Client: The target is a flavin reductase like domain-containing protein from Hyphomicrobiales: MPPDDVELRRVFGHFATGVAVVTAQSGEGRAGVTVNSFSSLSLKPPLVLFSLTRSLRSLPVFLEAGRIGINILAAGQRDISHRFATMGADKWADTPLSVGPHGAILIDDALAHLECERHEAVDGGDHVILICRVLDVRANPGDPLMFYRGGYLPESGGRGGSTLGRSADRVTRARS

The starting nanobody, numbered sequentially like the target: EVQLVESGGGLVQAGGSLRLSCVASGIIPDNTVMAWYRQPPGNERDWVATIKGSITNYADSVKGRFTVSRDNAKNTLYLQMNSLEPEDTATYYCWDLRRNIWGQGTLVTVSS

Modelled complex:
């Protein structure tokens, strides 16, 4: 019998990840969403990928954007991670933002920034895989925000929950 | 609610210059990201230039020709466009990133 979604997510969560916020702008839309599905792909050409659920309201913004920002979060940025992961949250008002030298929306003080252009969108079942060509990178000193079995590391005592339960196969909606 | 109104567009010959203005109905804080975008006929809106405080960034296609600046006393953002080319023909929009507020646009047409 095929495993159900709950069992799949439970097992997938054993693969610890960093946390990133991906950003885009197209037309009058702007988008930002927390993912843990970021992966490097290629050095020549320089490619990376992440996946987004097809139900994401802001998916068309990512599919049409000329520039995509990837903001690898620092350990102290749990609040930003939660903000861009929560449906209906006002994520933009309190987030320190910049625009990078290639036009990508960037989150200030992230551990690393990538400015990218979209290379290809690939069908991934209930997700779309976005393959992006990297135009520029920057990294800062610090520790990464880590995600493991539905929670951030290090464990902050007693806390675990659905708001922290995102994985590579789950993408929250971005606010429009 | 803050509103943005662009002006200064028009018809200009290739090689010419224009200065666009974007007047805000309220204060534009110095630490707010403001930007110019443009939408060529039949195409999507493309990034042109950004200003946050004294930091400016430009799309490769306009570097050296366009300059973004602001006058905080007038709540106005400017785009100085020099050495205009027909490819610069577009409706130009001002954008407040944090509030996601756009102006109505001002049309620039560059004739050969």
């Amino acid at each position: 019998m095929p495993p159900d979604d709950v069992e799949l997510r439970r097992v997938f969560g054993h693969f610890a990840t960093g946390v990133a916020v991906v950003t885009a702008q197209s037309g009058e839309g702007r988008a930002g969403v927390t993912v843990n599905s970021f992966s490097s792909l290629s050095l020549k050409p320089p490619l990376v990928l992440f996946s987004l659920t097809r139900s994401l309201r802001s998916l068309p913004v990512f599919l049409e954007a000329g520039r995509i920002g990837i903001n690898i979060l620092a350990a102290g940025q749990r609040d930003i991670s939660h903000r861009f992961a929560t449906m209906g949250a006002d994520k933009w008002a309190d987030t320190p933002l910049s625009v990078g030298p290639h036009g990508a929306i960037l989150i200030d003080d992230a551990l690393a920034h990538l400015e990218c252009e979209r290379h290809e969108a690939v069908d991934g079942g209930d997700h779309v895989i976005l393959i992006c060509r990297v135009l520029d990178v920057r990294a800062n000193p610090g520790d990464p925000l880590m995600f493991y079995r539905g929670g951030y590391l290090p464990e902050s005592g007693g806390r675990g929950g659905s708001t922290l339960g995102r994985s590579a196969d789950r993408v929250t909606r971005a606010r429009s | 609610e803050v509103q943005l109104v662009e002006s200064g567009g028009g018809l200009v010959q290739a090689g010419g210059s224009l200065r666009l203005s974007c007047v805000a109905s309220g204060i534009i804080p110095d630490n707010t990201v403001m930007a110019w975008y443009r939408q060529p006929p039949g195409n999507e809106r493309d990034w042109v230039a950004t200003i946050k405080g004294s930091i400016t960034n430009y799309a490769d296609s306009v570097k050296g020709r366009f300059t973004v600046s602001r006058d905080n006393a007038k709540n106005t953002l400017y785009l100085q466009m020099n050495s205009l080319e027909p490819e610069d023909t577009a409706t130009y929009y001002c954008w407040d990133l944090r509030r996601n507020i756009w102006g109505q646009g001002t049309l620039v047409t560059v004739s050969s």

Consultant: All structures and binding effects here are computed rather than measured, and may be mistaken.

Client: Would L97P, in CDR3, make the binder better?

Consultant: Probably not; predicted binding is worse, so the starting design remains the incumbent. The binder's Leu97 packs against the target's Leu97 and Ile105, and its backbone hydrogen-bonds to the target's Arg30. With proline, no reliable pose emerges. Its ring may distort the backbone while reaching less of that hydrophobic patch.

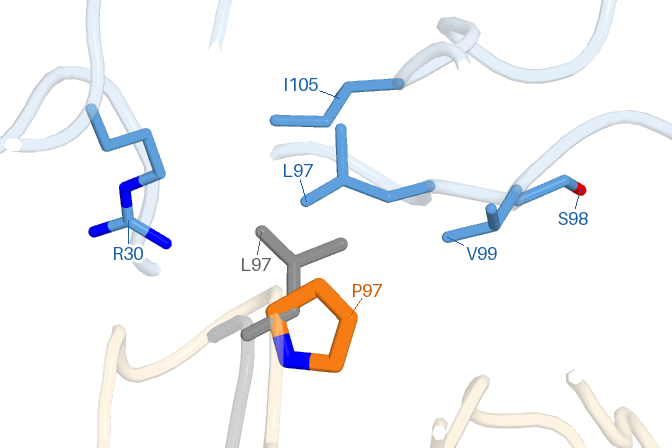
L97P beside target Arg30, Leu97 and Ile105, with old side chains gray, new ones orange and target residues blue. The close-ups each come from a single predicted structure, whose polar contacts are dashed; the text goes by what most predictions agree on, which may be fewer bonds.

Client: Is R99H, also in CDR3, an upgrade?

Consultant: Yes, a predicted upgrade, and it becomes the incumbent. Arginine and histidine both only graze the target's Arg30, so the contacts don't explain it. Less positive charge beside that arginine might help.

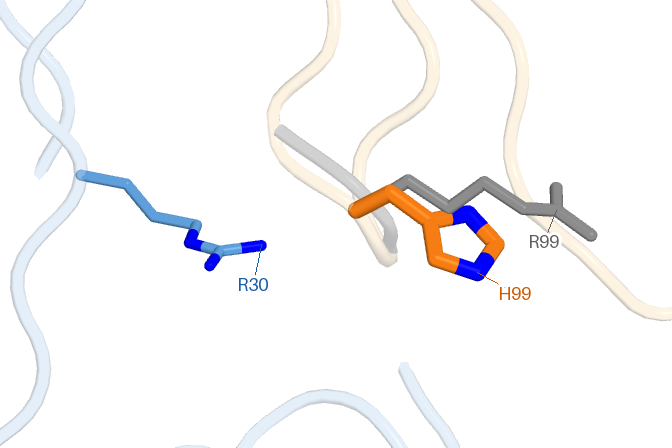
R99H near target Arg30.

Client: What's the binding verdict on N100D, next along the loop?

Consultant: Unfavorable: weaker predicted binding. The binder's Asn100 hydrogen-bonds to the backbone of target Glu28 and leans on Arg30. Aspartate bonds to Arg30's backbone instead, touching Gly29 too. Meanwhile the binder's Tyr37 loses target Gln25, and its Arg45 and Trp102 lose Glu28. In this setting, those losses may together outweigh the new bond.

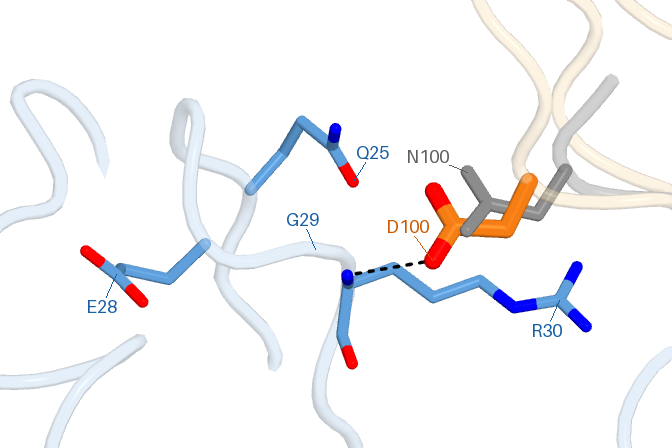
N100D with target Gln25, Glu28, Gly29 and Arg30.

Client: With N57W in CDR2 and N100Y, does the variant bind more tightly than the incumbent?

Consultant: No, far less tightly, the predictions say. The binder's Asn57 bonds to the backbone of target Val99 and rests on Gly100 and Pro101, while its Asn100 bonds to Glu28's backbone. With both enlarged, there is no trustworthy pose. Crowding is possible, but neither replacement can be singled out.

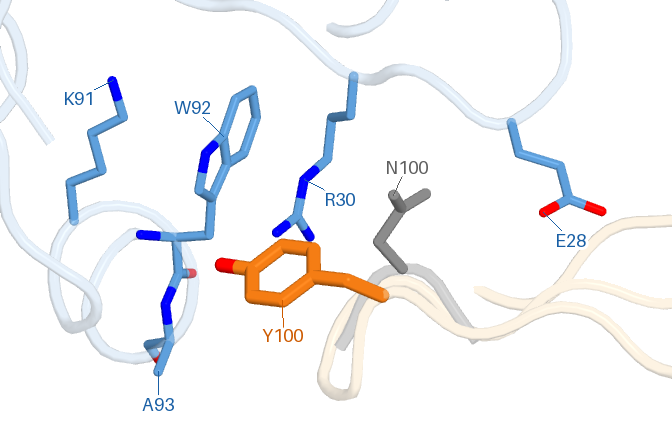
N100Y laid onto the earlier design's pose, near target Glu28, Arg30 and Trp92.

Client: Do V33I, L97Y and R98H together compromise binding?

Consultant: Yes, severely in the model. The binder's Val33, in CDR1, sits against target Ser98 and Val99, its Leu97 covers the hydrophobic patch, and its Arg98 bonds to Arg30 and Ala93. The variant has no dependable placement. Three contact points change at once, so the cause stays open.

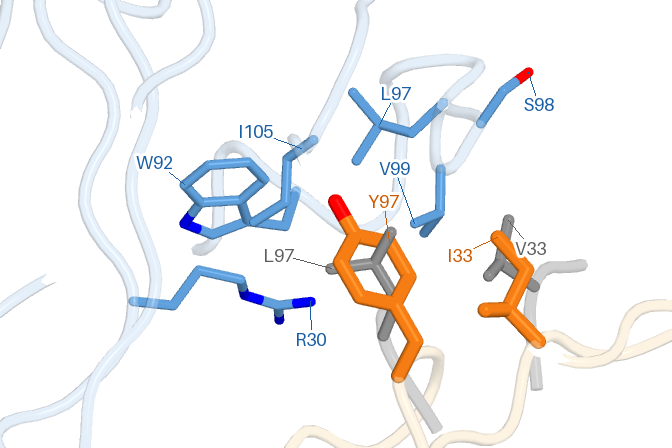
L97Y and V33I with target Arg30, Leu97, Ser98, Val99 and Ile105.

Client: Characterise the effect of N31G, R98K and H99R.

Consultant: Unfavorable: predicted binding suffers. Binder position 31, in CDR1, makes no lasting contact either way. Lys98 keeps the backbone bond to target Arg30 but trades arginine's hold on Ala93 for a bond to Thr95's backbone. Position 99 still just brushes Arg30, though undoing the earlier helpful replacement could account for some of the loss.

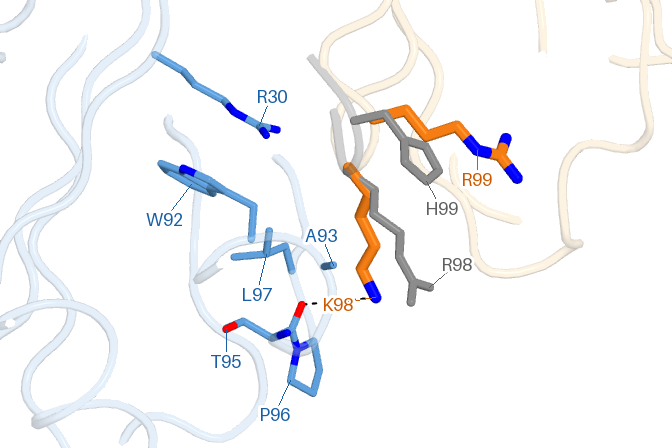
R98K and H99R near target Arg30, Ala93 and Thr95.

Client: Would W95S, at the base of CDR3, improve the binder?

Consultant: Probably not; it looks far worse. The binder's Trp95 lays its broad ring against target Gln25 and Ile105, and the serine variant finds no convincing pose. Such a small, polar side chain presumably leaves a hollow and may also give the loop less support.

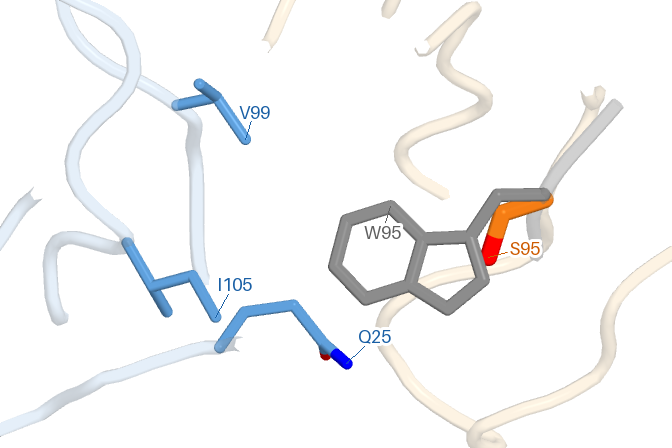
W95S with target Gln25, Val99 and Ile105.

Client: Is the combination of T32D, T50S and N100D an upgrade?

Consultant: Yes, a computed upgrade, and all three go into the incumbent. Binder position 32, in CDR1, has no persistent target contact before or after. Ser50, in CDR2, touches target Val99 as threonine does. Asp100 exchanges the bond to target Glu28's backbone for bonds to Gln25 and Arg30's backbone.

The binder's Arg45 and Trp102 again lose Glu28, but this time Tyr37 doesn't lose Gln25. Since N100D alone is predicted to hurt, its companions seem to matter, though I can't divide the credit.

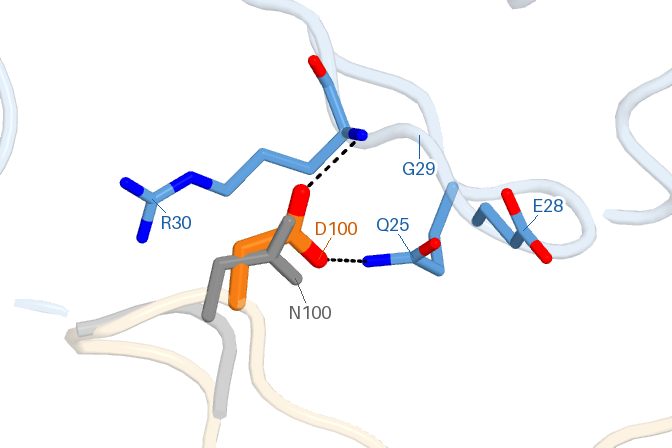
N100D with target Gln25, Glu28, Gly29 and Arg30.

Client: What's the verdict on N57R, Y58M and L97F?

Consultant: Strongly unfavorable: much weaker predicted binding. In the incumbent, Asn57 lies along target Val99 to Pro101, Tyr58 skims Pro101, and Leu97 meets the hydrophobic patch. The variant's pose is too uncertain to read. This is another aromatic ring at binder position 97, which might be too bulky, but neither ring is tested alone.

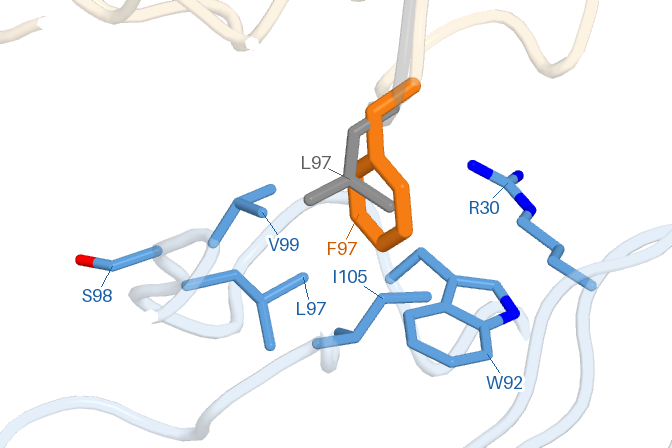
L97F with target Arg30, Trp92, Leu97 and Ile105.

Client: Does the K52I variant, changed in CDR2, bind more tightly?

Consultant: No, it is expected to bind far less tightly. The binder's Lys52 forms a salt bridge with target Asp108 and hydrogen-bonds to Ser98 and the backbone of Leu97. Isoleucine's side chain can do none of this, which probably explains why no credible pose remains.

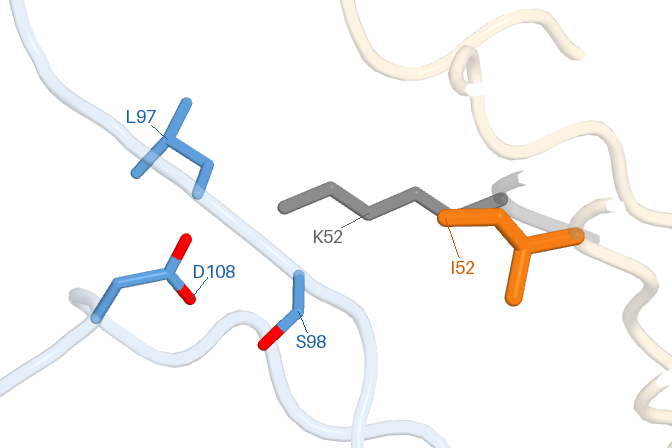
K52I with target Leu97, Ser98 and Asp108.

Client: Does S50M with K52L compromise binding?

Consultant: Yes, heavily, by prediction, and the placement is again unreliable. Leucine, like isoleucine, lacks the charged tip that serves target Asp108, Ser98 and Leu97, and that could be enough. Methionine also adds bulk where the binder's Ser50 meets target Val99, but its share is unknown.

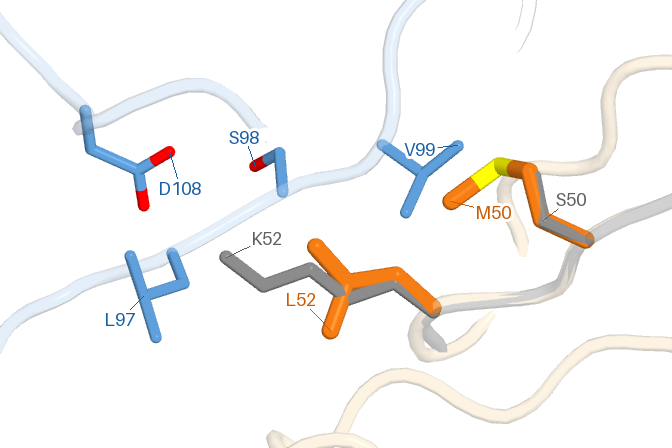
K52L and S50M laid onto the earlier design's pose, near target Leu97, Ser98, Val99 and Asp108.

Client: How would you characterise N57R with L97M?

Consultant: Very unfavorable: modelled binding drops sharply. Yet the binder's Met97 reproduces leucine's contacts with target Arg30, Leu97 and Ile105. Its Arg57 still rests on Gly100 and Pro101, losing only the bond to Val99's backbone. These contacts hardly explain so large a fall, though two more flexible side chains may fit less snugly.

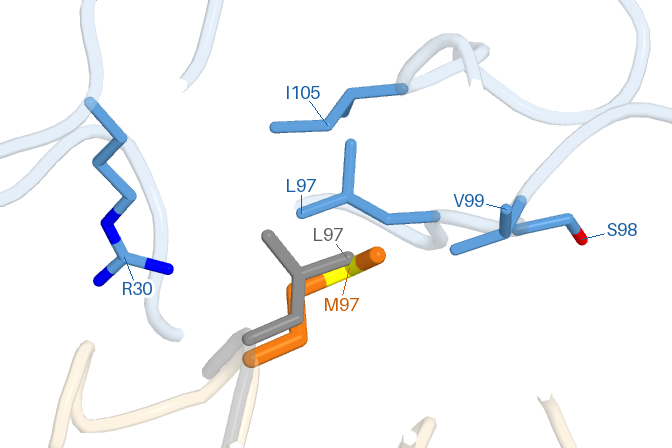
L97M with target Arg30, Leu97 and Ile105.

Client: Would Y58G, in CDR2, make the binder better?

Consultant: Probably not; predicted binding looks unchanged, so the incumbent keeps Tyr58. Both residues make only glancing contact with target Pro101, suggesting that the ring contributes little to the interface.

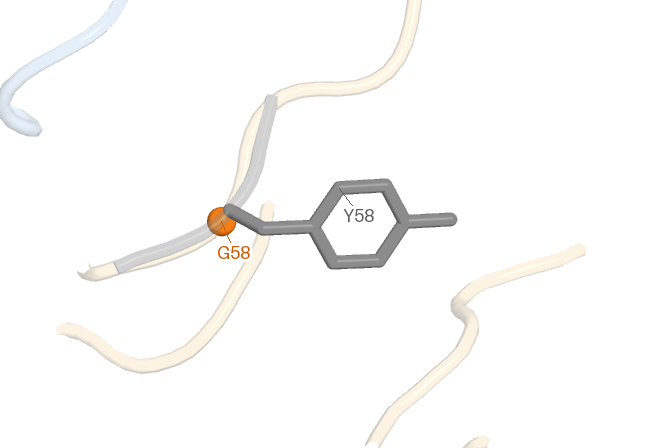
Y58G, with no target residue close enough to be drawn.

Client: Is R98F an upgrade?

Consultant: No, a large predicted downgrade. Phenylalanine preserves the backbone bond to target Arg30 and adds packing on Ala93, while the binder's Leu97 picks up target Trp92. However, the binder's Lys52 loses its hold on Ser98, and its Asp100 loses the bond to Gln25. The ring may shift the binder, gaining packing at the expense of polar contacts elsewhere.

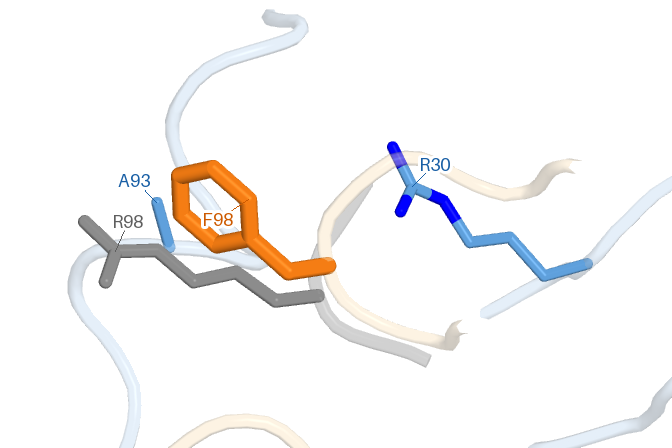
R98F with target Arg30 and Ala93.

Client: And the binding verdict on R98E with D100Y?

Consultant: Unfavorable: far weaker computed binding, with no believable pose. The incumbent's Arg98 and Asp100 both bond to target Arg30, and Asp100 also bonds to Gln25. Reversing one charge and swapping the other for a bulky ring plausibly upsets this network, but the two effects can't be separated.

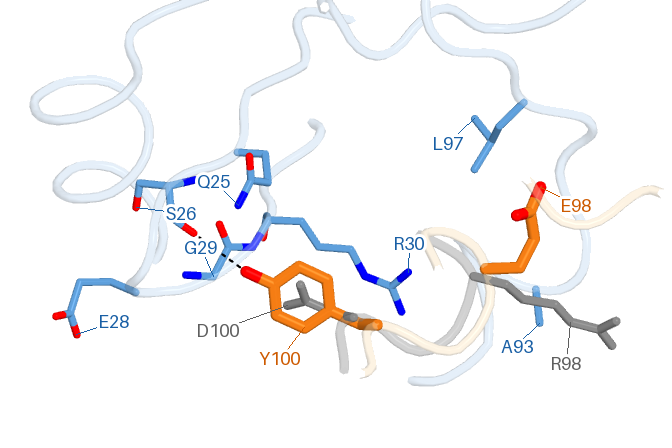
D100Y and R98E near target Gln25, Glu28, Arg30 and Ala93.

Client: With M34L in CDR1 and N57Y, does the variant bind more tightly?

Consultant: Yes, more tightly in the prediction, and both replacements join the incumbent. Binder position 34 has no regular target contact as either residue. Tyr57 gives up the bond to target Val99's backbone but keeps the packing on Gly100 and Pro101, so that bond appears dispensable. A flat ring may suit this glycine-proline surface, although Leu34 could be helping from within the fold.

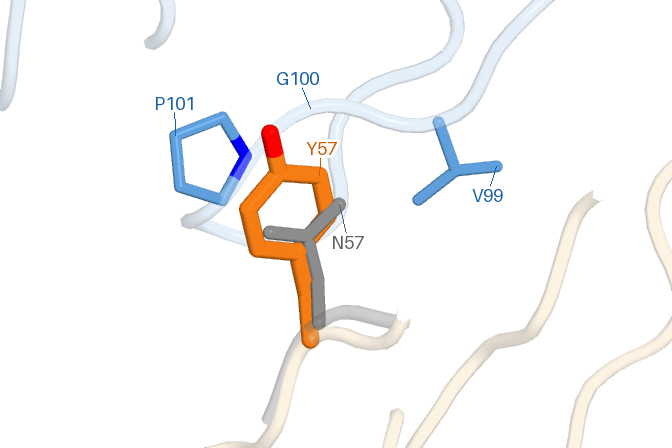
N57Y with target Val99, Gly100 and Pro101.

Client: Which design is best overall?

Consultant: That one, carrying T32D, M34L, T50S, N57Y, R99H and N100D. It is predicted to bind far better than the start, with a confidently modelled interface.

Its sequence is: EVQLVESGGGLVQAGGSLRLSCVASGIIPDNDVLAWYRQPPGNERDWVASIKGSITYYADSVKGRFTVSRDNAKNTLYLQMNSLEPEDTATYYCWDLRHDIWGQGTLVTVSS

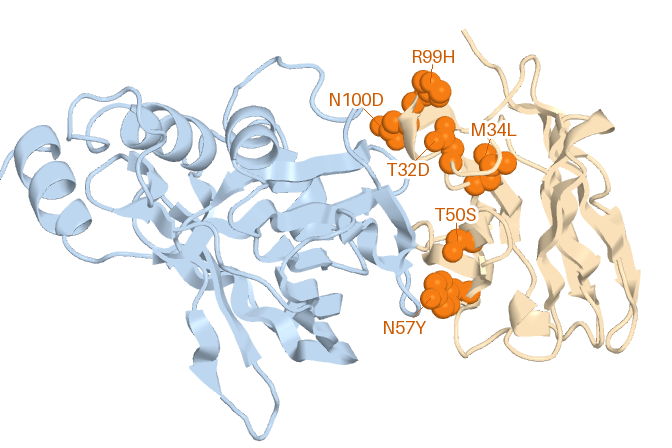
The final complex, with the target pale blue, the binder pale orange and side chains that differ from the start as orange spheres.

Client: What does this target want from a binder?

Consultant: The predictions favor nonpolar packing flanked by polar anchors. The binder's Trp95 and Leu97 cover target Ile105 and Leu97. Its Val33, Ser50 and Trp47 gather around target Val99, with Trp47 extending over Pro101 to Gly103, although Trp47 itself is never varied.

For anchors, they favor the binder's Lys52 facing target Asp108 and Ser98, and its Arg98, which in the final model bonds to Arg30 and the backbones of Trp92, Ala93 and Thr95. Histidine is preferred to arginine at binder position 99. The binder's Asp100, finally salt-bridged to target Arg30, and its Tyr57, lying on Gly100 and Pro101, are supported only in combination with other replacements. Binder position 58 appears tolerant.

The predictions argue against hydrophobic residues at binder position 52, serine at 95, proline at 97 and phenylalanine at 98. Arginine or tryptophan at 57, larger residues at 97 and tyrosine at 100 occur only in losing combinations, so they are suspect without being individually to blame.